# Side-chain swaps in a minibinder against a HepT-like ribonuclease domain

A long, positively charged arginine stands out at one edge of an alanine-rich helical surface on the HepT-like ribonuclease domain-containing protein from Sphingomonas. That surface was the site for an 88-residue minibinder.

Target sequence: MTRQQSVERALAMIAGPLARLHESVTEDANLFPLSANSFDRQSRKALDAFLQRFQQVYDILARKVMPAMHLFLTADVRPRSFRDTLDAFERLELIDSADRWEELNELRNRLIHEYALDDLTRAHELNAAFAAAPMITAAAERFAHIIAAKDFDDLGAETQK

Starting binder sequence: MDDFDDSDEELYEEILEIIRFLLSRTDPDPDFVKFLKKEFDELVKKGKPNSKDFRLAIYAFFAILRYARSGGDYDPDEFEKFFDELED

This is the structural model for those sequences.
């Protein structure tokens, strides 16, 4: 399986989750921004769906799409960490800020582990995740664009041909 | 090396279903949407897919998703160019 095929499979895997996240973001946008008073039963169902979809998209992006994209761009140079991958993407101008993506990773961890002890804190964290959804989706779109444009397969990476 | 196996074909079919759904909910009149519909119909008619068809389905998905997110602010000429280049 070529490096390009690995990216294509990862992008195919994220397609359904991205469509579902888009559905949550568009259909439930009127719930945002949340406040401490935003957690009635109906809203919680929609917010739980949003969180599940956000988590799924983020996890596939971070654990499948980004590693595959990194190997494609660097001709199989393995990063030492997720931060190394983010730093490389920032240098290549594929993302605008590795720090911002690391903050997003920390936010995802807080949301998944339910560390918030009150509704105001949970509202702030969900508002941040909602605000970050466009950035996550745009990164996946940019990676797809690069793979579509074969002219970018040499973006600072050596081929093994 | 390659590669387009049964699991890829399952992902391909899932993507086609997603594209069909998104297109059915999109205003059909813009030229970009008409172009995507045409490309989608040709993929469906082709029968057994290969790795190029898989890639085209992925790009069609991301194109329609970006269009839906942007409220029609997407540049269709750029993506039409990519589809033409990928066919060969």
């Amino acid at each position: 399986m070529t490096r390009q095929q690995s990216v294509e499979r990862a992008l195919a895997m994220i397609a359904g989750p991205l469509a579902r996240l888009h559905e949550s973001v568009t259909e439930d946008a009127n719930l945002f921004p949340l406040s401490a008073n935003s957690f009635d039963r109906q809203s919680r169902k929609a917010l739980d769906a949003f969180l599940q979809r956000f988590q799924q998209v983020y996890d596939i992006l971070a654990r499948k799409v980004m590693p595959a994209m990194h190997l494609f761009l660097t001709a199989d140079v393995r990063p030492r960490s997720f931060r190394d991958t983010l730093d490389a993407f920032e240098r290549l101008e594929l993302i605008d800020s590795a720090d911002r993506w690391e903050e997003l990773n920390e936010l995802r961890n807080r949301l998944i582990h339910e560390y918030a002890l009150d509704d105001l804190t949970r509202a702030h964290e969900l508002n941040a995740a909602f605000a970050a959804a466009p950035m996550i989706t745009a990164a996946a779109e940019r990676f797809a664009h690069i793979i579509a444009a074969k002219d970018f397969d040499d973006l600072g990476a050596e081929t093994q041909k | 090396m390659d590669d387009f196996d049964d699991s890829d074909e399952e992902l391909y079919e899932e993507i086609l279903e997603i594209i069909r759904f998104l297109l059915s909910r999109t205003d059909p009149d813009p030229d970009f949407v008409k172009f995507l519909k045409k490309e989608f119909d040709e993929l469906v008619k082709k029968g057994k897919p290969n790795s190029k068809d898989f890639r085209l389905a992925i790009y069609a998905f991301f194109a329609i998703l970006r269009y839906a997110r942007s409220g029609g602010d997407y540049d269709p000429d750029e993506f039409e160019k990519f589809f033409d280049e990928l066919e060969d």

All structures and effects on binding described here came from computation, and none was measured.

In the starting model, the binder's Asp3, Asp5 and Asp8 gathered around that arginine, target Arg9. Binder helix 3 ran across the site, from target Glu8 to Glu141, with helices 1 and 4 alongside. Each variant was compared with the parent, meaning the best design at that point.

## 1. D2E/R66Y

The predicted effect of D2E/R66Y was strongly negative. Binder Asp2, in a loop, had held no lasting contact, while Arg66 on helix 3 had lain against target Glu141. The variant could not be placed reliably on the target. Replacing a flexible cation with an aromatic ring beside a carboxylate was the likelier cause, though the swaps were not separated.

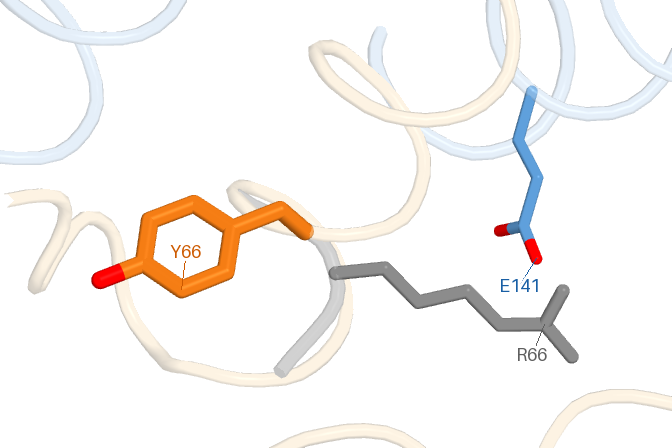
R66Y near target Glu141, with the old side chain gray, the new one orange and target residues blue. Each close-up shows one of several predicted models, with close polar atoms joined by dashes; only those that persist from model to model count as bonds in the text.

## 2. R69I/F82H

R69I/F82H had a negative predicted effect. On binder helix 3, Arg69 had touched target Thr137 and formed a salt bridge with Glu141. Isoleucine reached target His22 and Thr137 but offered no charge for the bridge. On binder helix 4, His82 lost the faint contact phenylalanine had made with target Ala148.

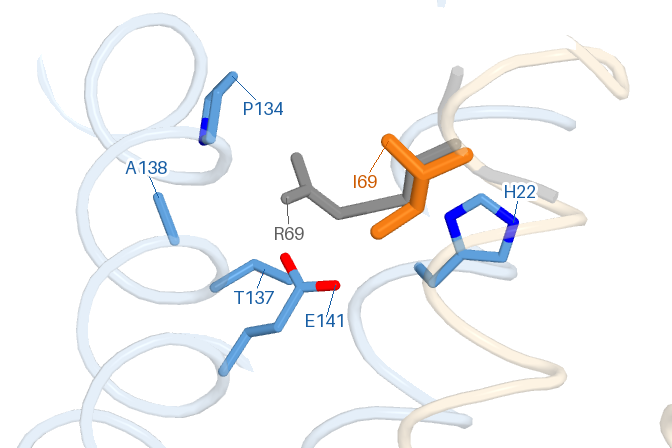
R69I with target His22, Thr137 and Glu141.

## 3. I18M/I58R

For I18M/I58R, the predicted effect was sharply negative, and no dependable binding mode emerged. Binder Ile18 on helix 1 had rested on target Gly16, and Ile58 on helix 3 had fitted against target Glu8, Leu11 and Ala12. Despite the nearby glutamate, arginine probably brought too much length and charge to a largely nonpolar spot.

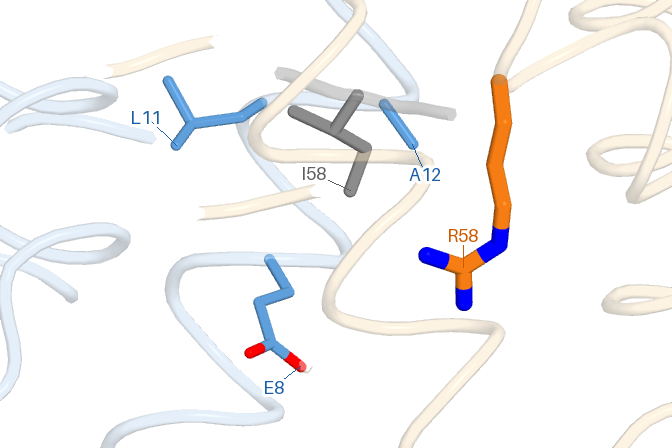
I58R laid onto the parent's pose, beside target Glu8, Leu11 and Ala12.

## 4. S51H/E78H

S51H/E78H was predicted to be about neutral, so the parent stayed. On binder helix 3, His51 gained a hydrogen bond to target Gln5 that serine had lacked. On helix 4, His78 only grazed target His145, which glutamate had leaned against. Binder Ser7 gained a hydrogen bond to target Arg9, while Asp8 lost its packing there. These gains and losses may have cancelled.

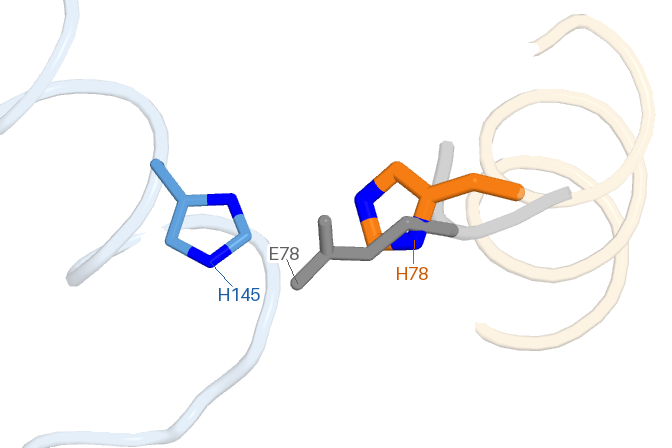
E78H beside target His145.

## 5. F62M/F79L

A large negative effect was predicted for F62M/F79L, whose placement became uncertain. Binder Phe62 on helix 3 had bridged target Leu11 and Leu18 on one helix and Ala140, Glu141 and Ala144 on another. Binder Phe79 had merely brushed target His145. Flexible methionine probably could not fill the space between the helices as the flat ring had.

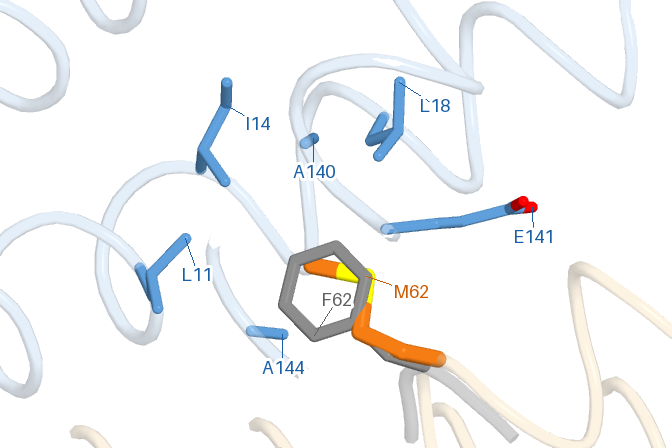
F62M among target Leu11, Leu18, Ala140, Glu141 and Ala144.

## 6. R55Q/F62I

With R55Q/F62I, the predicted effect was strongly negative, again without a credible docked structure. Glutamine removed the charge behind the salt bridge from binder Arg55, on helix 3, to target Glu8. Isoleucine put a shorter, branched group in place of the binder's Phe62 ring. Either could have mattered, but a second nonpolar replacement faring badly suggested that position 62 needed shape as well as hydrophobicity.

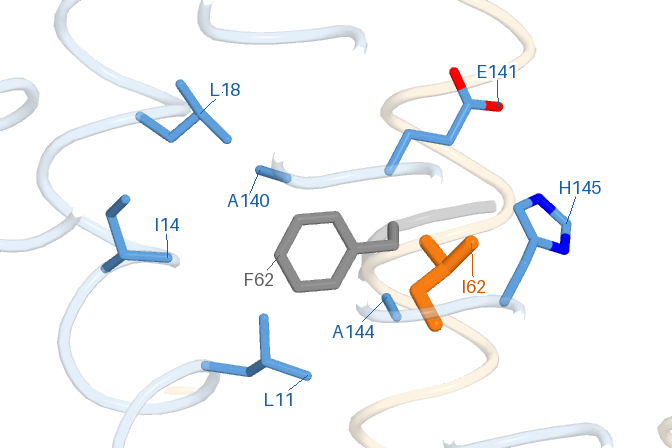
F62I among target Leu11, Leu18, Ala140, Glu141 and Ala144.

## 7. L22F/Y59F

The predicted effect of L22F/Y59F was positive, and this variant became the parent. Binder Leu22 on helix 1 had made no consistent contact, whereas phenylalanine reached target Ala19 and His22. On helix 3, Phe59 kept tyrosine's contacts with target Ile147 and Ala148 without the hydroxyl. Binder Glu85 also met target Lys150. Wider coverage was a plausible explanation, although neither swap was tested alone.

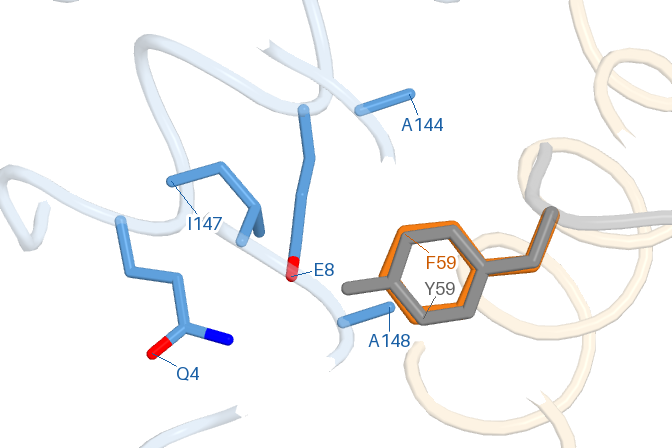
Y59F near target Ile147 and Ala148.

## 8. L65R/E85D

L65R/E85D produced a large negative predicted effect and left the binder's position unresolved. Binder Leu65 on helix 3 had nestled against target Leu18, His22 and Thr137, where arginine would probably have partly buried its charge. Aspartate also shortened the helix 4 side chain that had reached target Lys150.

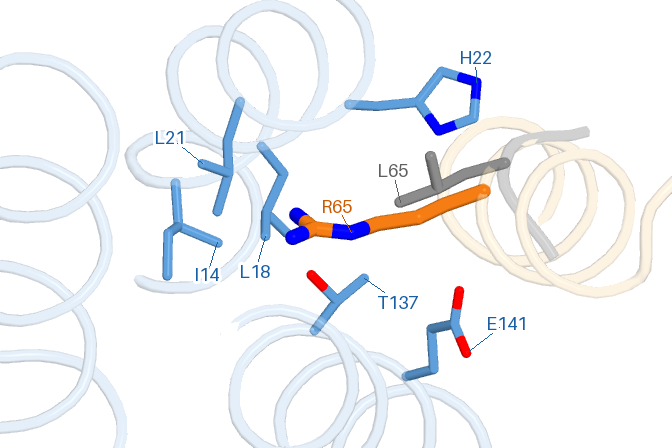
L65R laid onto the parent's pose, near target Leu18, His22 and Thr137.

## 9. F61W/E78L

For F61W/E78L, the predicted effect was heavily negative, with no trustworthy complex. Binder Phe61 on helix 3 had covered target Ala15 and Leu18, and tryptophan's larger ring may not have fitted there. Leucine also removed the polar group of binder Glu78 beside target His145, so the cause remained ambiguous.

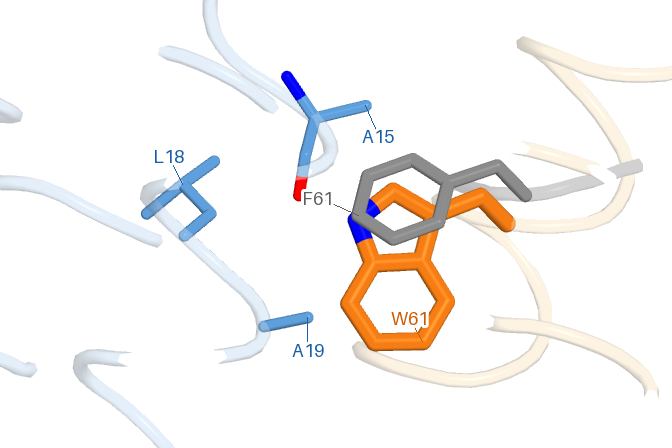
F61W beside target Ala15, Leu18 and Ala19.

## 10. I58Y/K81L

The predicted effect was strongly negative for I58Y/K81L, which found no convincing position on the target. Binder Lys81 on helix 4 had had no regular partner, while Ile58 had sat against target Glu8 and Ala12. A bulky tyrosine there would plausibly have pushed helix 3 away from the surface.

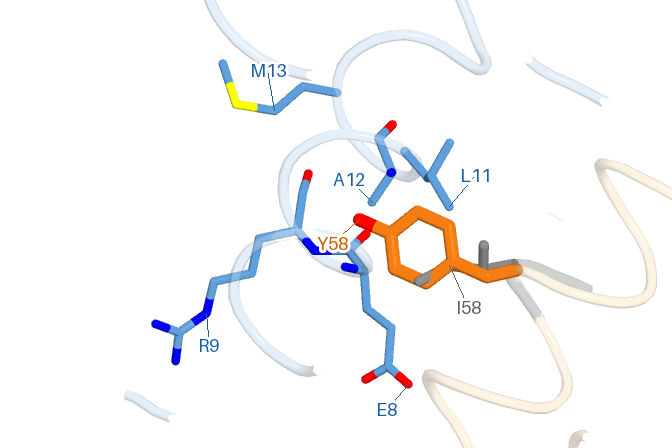
I58Y laid onto the parent's pose, near target Glu8, Leu11 and Ala12.

## 11. R66K/F82I

R66K/F82I had a positive predicted effect and was carried forward as the new parent. Binder Lys66 preserved arginine's charge and its contact with target Glu141. Binder Phe82 had touched only target Ala148, but isoleucine also reached His145 and Ala149. This broader fit may have outweighed the loss of binder Glu85's contact with target Lys150, though lysine could also have contributed.

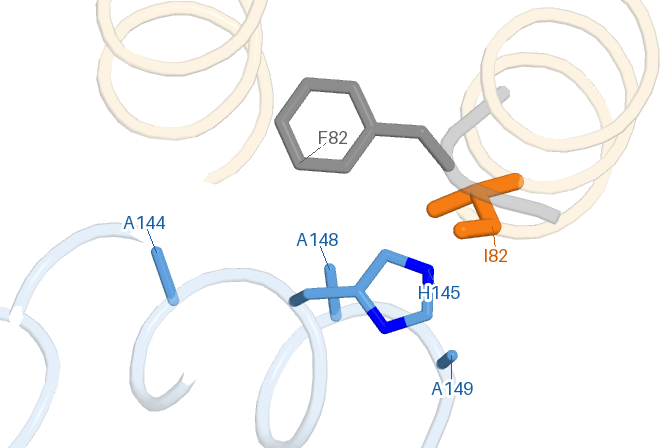
F82I against target His145, Ala148 and Ala149.

## 12. I18F/L86W

A negative effect was predicted for I18F/L86W. Binder Ile18 had only skimmed target Ala15, Gly16 and Ala19; phenylalanine settled on Ala19, as did binder Phe61. On helix 4, however, Trp86 gave up leucine's contact with target Ala148. The larger side chains apparently gained less than they lost.

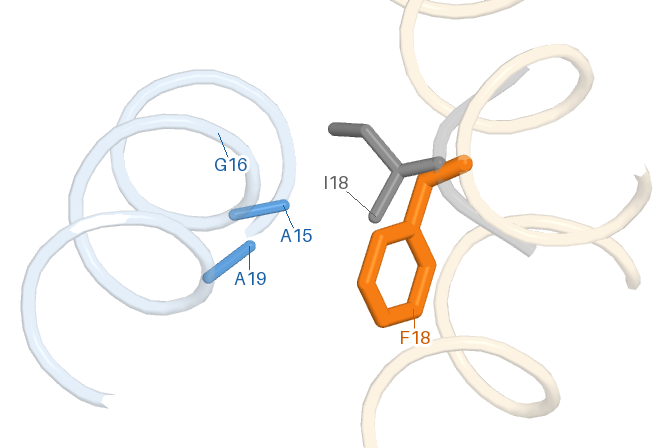
I18F near target Ala15, Gly16 and Ala19.

## 13. L11R/R55K

The predicted effect of L11R/R55K was severely negative. On binder helix 1, Arg11 kept leucine's contacts with target Ala12 and Met13 but brought charge to that nonpolar patch, near target Arg9. Binder Lys55 still touched target Glu8, yet formed its salt bridge with Asp151 instead. Binder Ile82 lost target His145, while Ile18, Phe59 and Phe61 gained contacts. The contacts alone did not explain so large a decline.

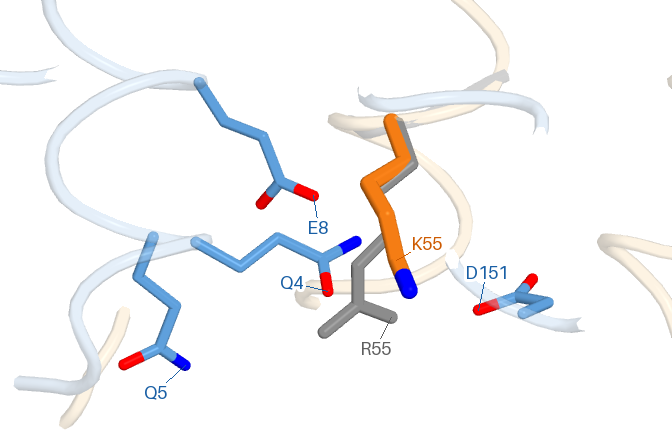
R55K with target Glu8 and Asp151.

## 14. I58K/K66N

I58K/K66N gave a strongly negative predicted effect, and its docking was unreliable. Lysine put a long, charged chain where binder Ile58 had met target Glu8 and Ala12. Asparagine removed length and positive charge from binder position 66, beside target Glu141. Both echoed earlier losses at these positions, so neither could be singled out.

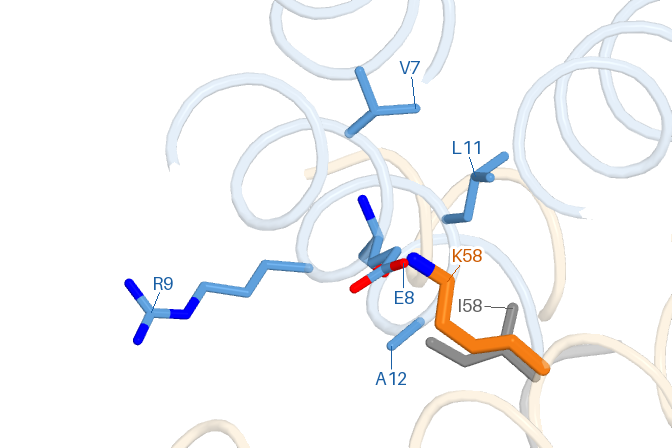
I58K laid onto the parent's pose, beside target Glu8, Leu11 and Ala12.

## 15. D8E/L11I

For D8E/L11I, both on binder helix 1, the predicted effect was negative. Glutamate retained aspartate's salt bridge to target Arg9, but binder Asp3 lost its backbone hydrogen bond to that arginine. Binder Ile11 kept target Ala12 and lost Met13, perhaps because isoleucine branches nearer the backbone than leucine.

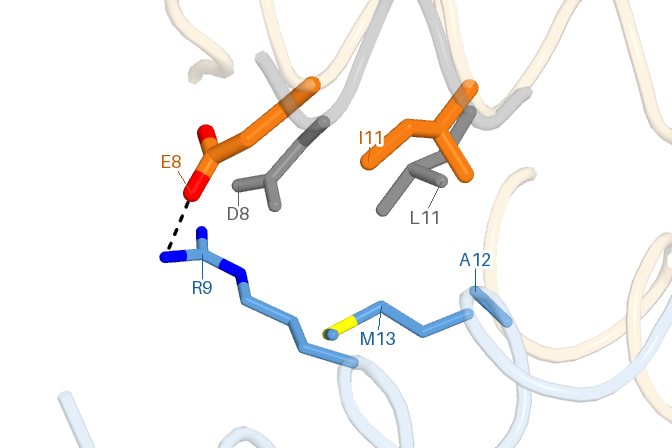
D8E/L11I with target Arg9, Ala12 and Met13.

## 16. I58V/I82N

The predicted effect of I58V/I82N was negative. Binder Val58 stayed on target Ala12 and touched Leu11 in place of Glu8. Binder Asn82 lost isoleucine's hold on target His145, Ala148 and Ala149, and Asp8 stopped packing against target Arg9. Unlike the larger replacements at position 58, valine allowed a defined complex, and the polar asparagine may have accounted for much of the loss.

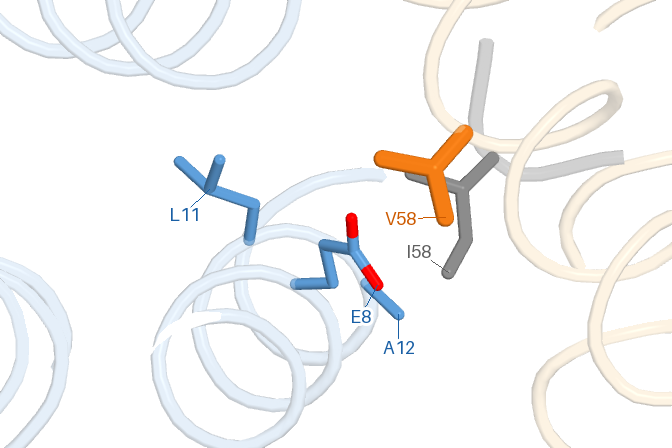
I58V beside target Glu8, Leu11 and Ala12.

## 17. I15T/F59L

I15T/F59L had a large negative predicted effect. On binder helix 1, the smaller, more polar Thr15 scarcely reached target Ala12, which isoleucine had covered. Binder Leu59 kept phenylalanine's contact with target Ala148. Binder Asp3 lost its backbone hydrogen bond to target Arg9 and Glu78 left target His145, while Ile18, Phe54 and Ile58 gained contacts. Shrinking both side chains may have shifted the binder's seating.

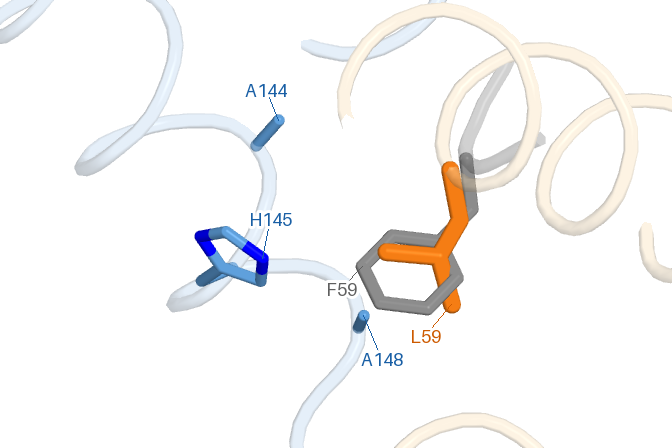
F59L near target Ala144, His145 and Ala148.

## 18. R55H/R69Y

The predicted effect was negative for R55H/R69Y. Binder His55 formed a hydrogen bond to target Glu8 in place of arginine's salt bridge. Binder Tyr69 lay against target His22, Pro134 and Thr137 but lost the bridge to Glu141, and Phe54 slipped off target Arg9. The new contacts apparently did not repay the lost charge pairs.

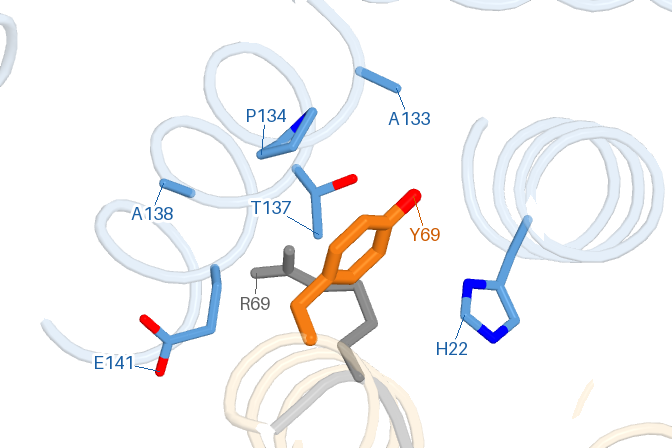
R69Y with target His22, Pro134, Thr137 and Glu141.

## The resulting design and what the target favors

The best design overall was variant 11, carrying L22F/Y59F/R66K/F82I. Its predicted binding surpassed the starting design's, and its interface was modelled with confidence.

Final binder sequence: MDDFDDSDEELYEEILEIIRFFLSRTDPDPDFVKFLKKEFDELVKKGKPNSKDFRLAIFAFFAILKYARSGGDYDPDEFEKIFDELED

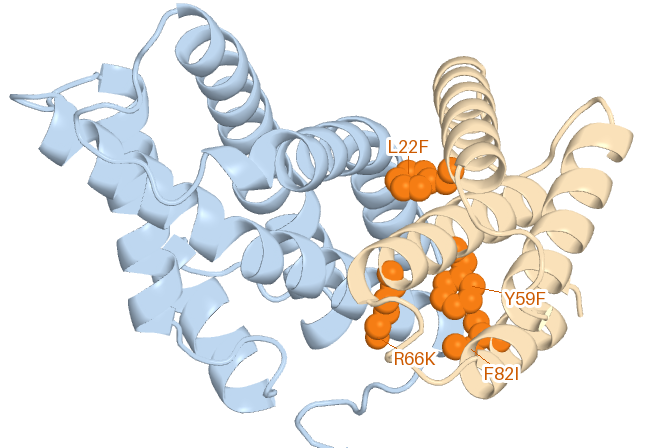
The final complex, with the target pale blue, the binder pale orange and side chains that differ from the start as orange spheres.

The predictions favored a closely fitted nonpolar center, although paired swaps left each position's importance an inference. On binder helix 3, this meant Phe62 between the target helices, compact Ile58 against target Ala12, and Phe61 and Leu65 against target Leu18. Binder Leu11, Ile15 and Phe22 extended the cover from target Ala12 to His22, while Phe59, Ile82 and Leu86 surrounded target Ala148.

Around that center, the predictions favored complementary charge: binder Asp3 and Asp8 at target Arg9, Arg55 at target Glu8, and Arg69 with a long cation at position 66 beside target Glu141. They argued against charge at binder positions 11, 58 and 65, larger rings at 58, 61 and 86, polar groups at 15 and 82, removing the ring at 59 or 62, and exchanging the arginine salt bridges for extra packing.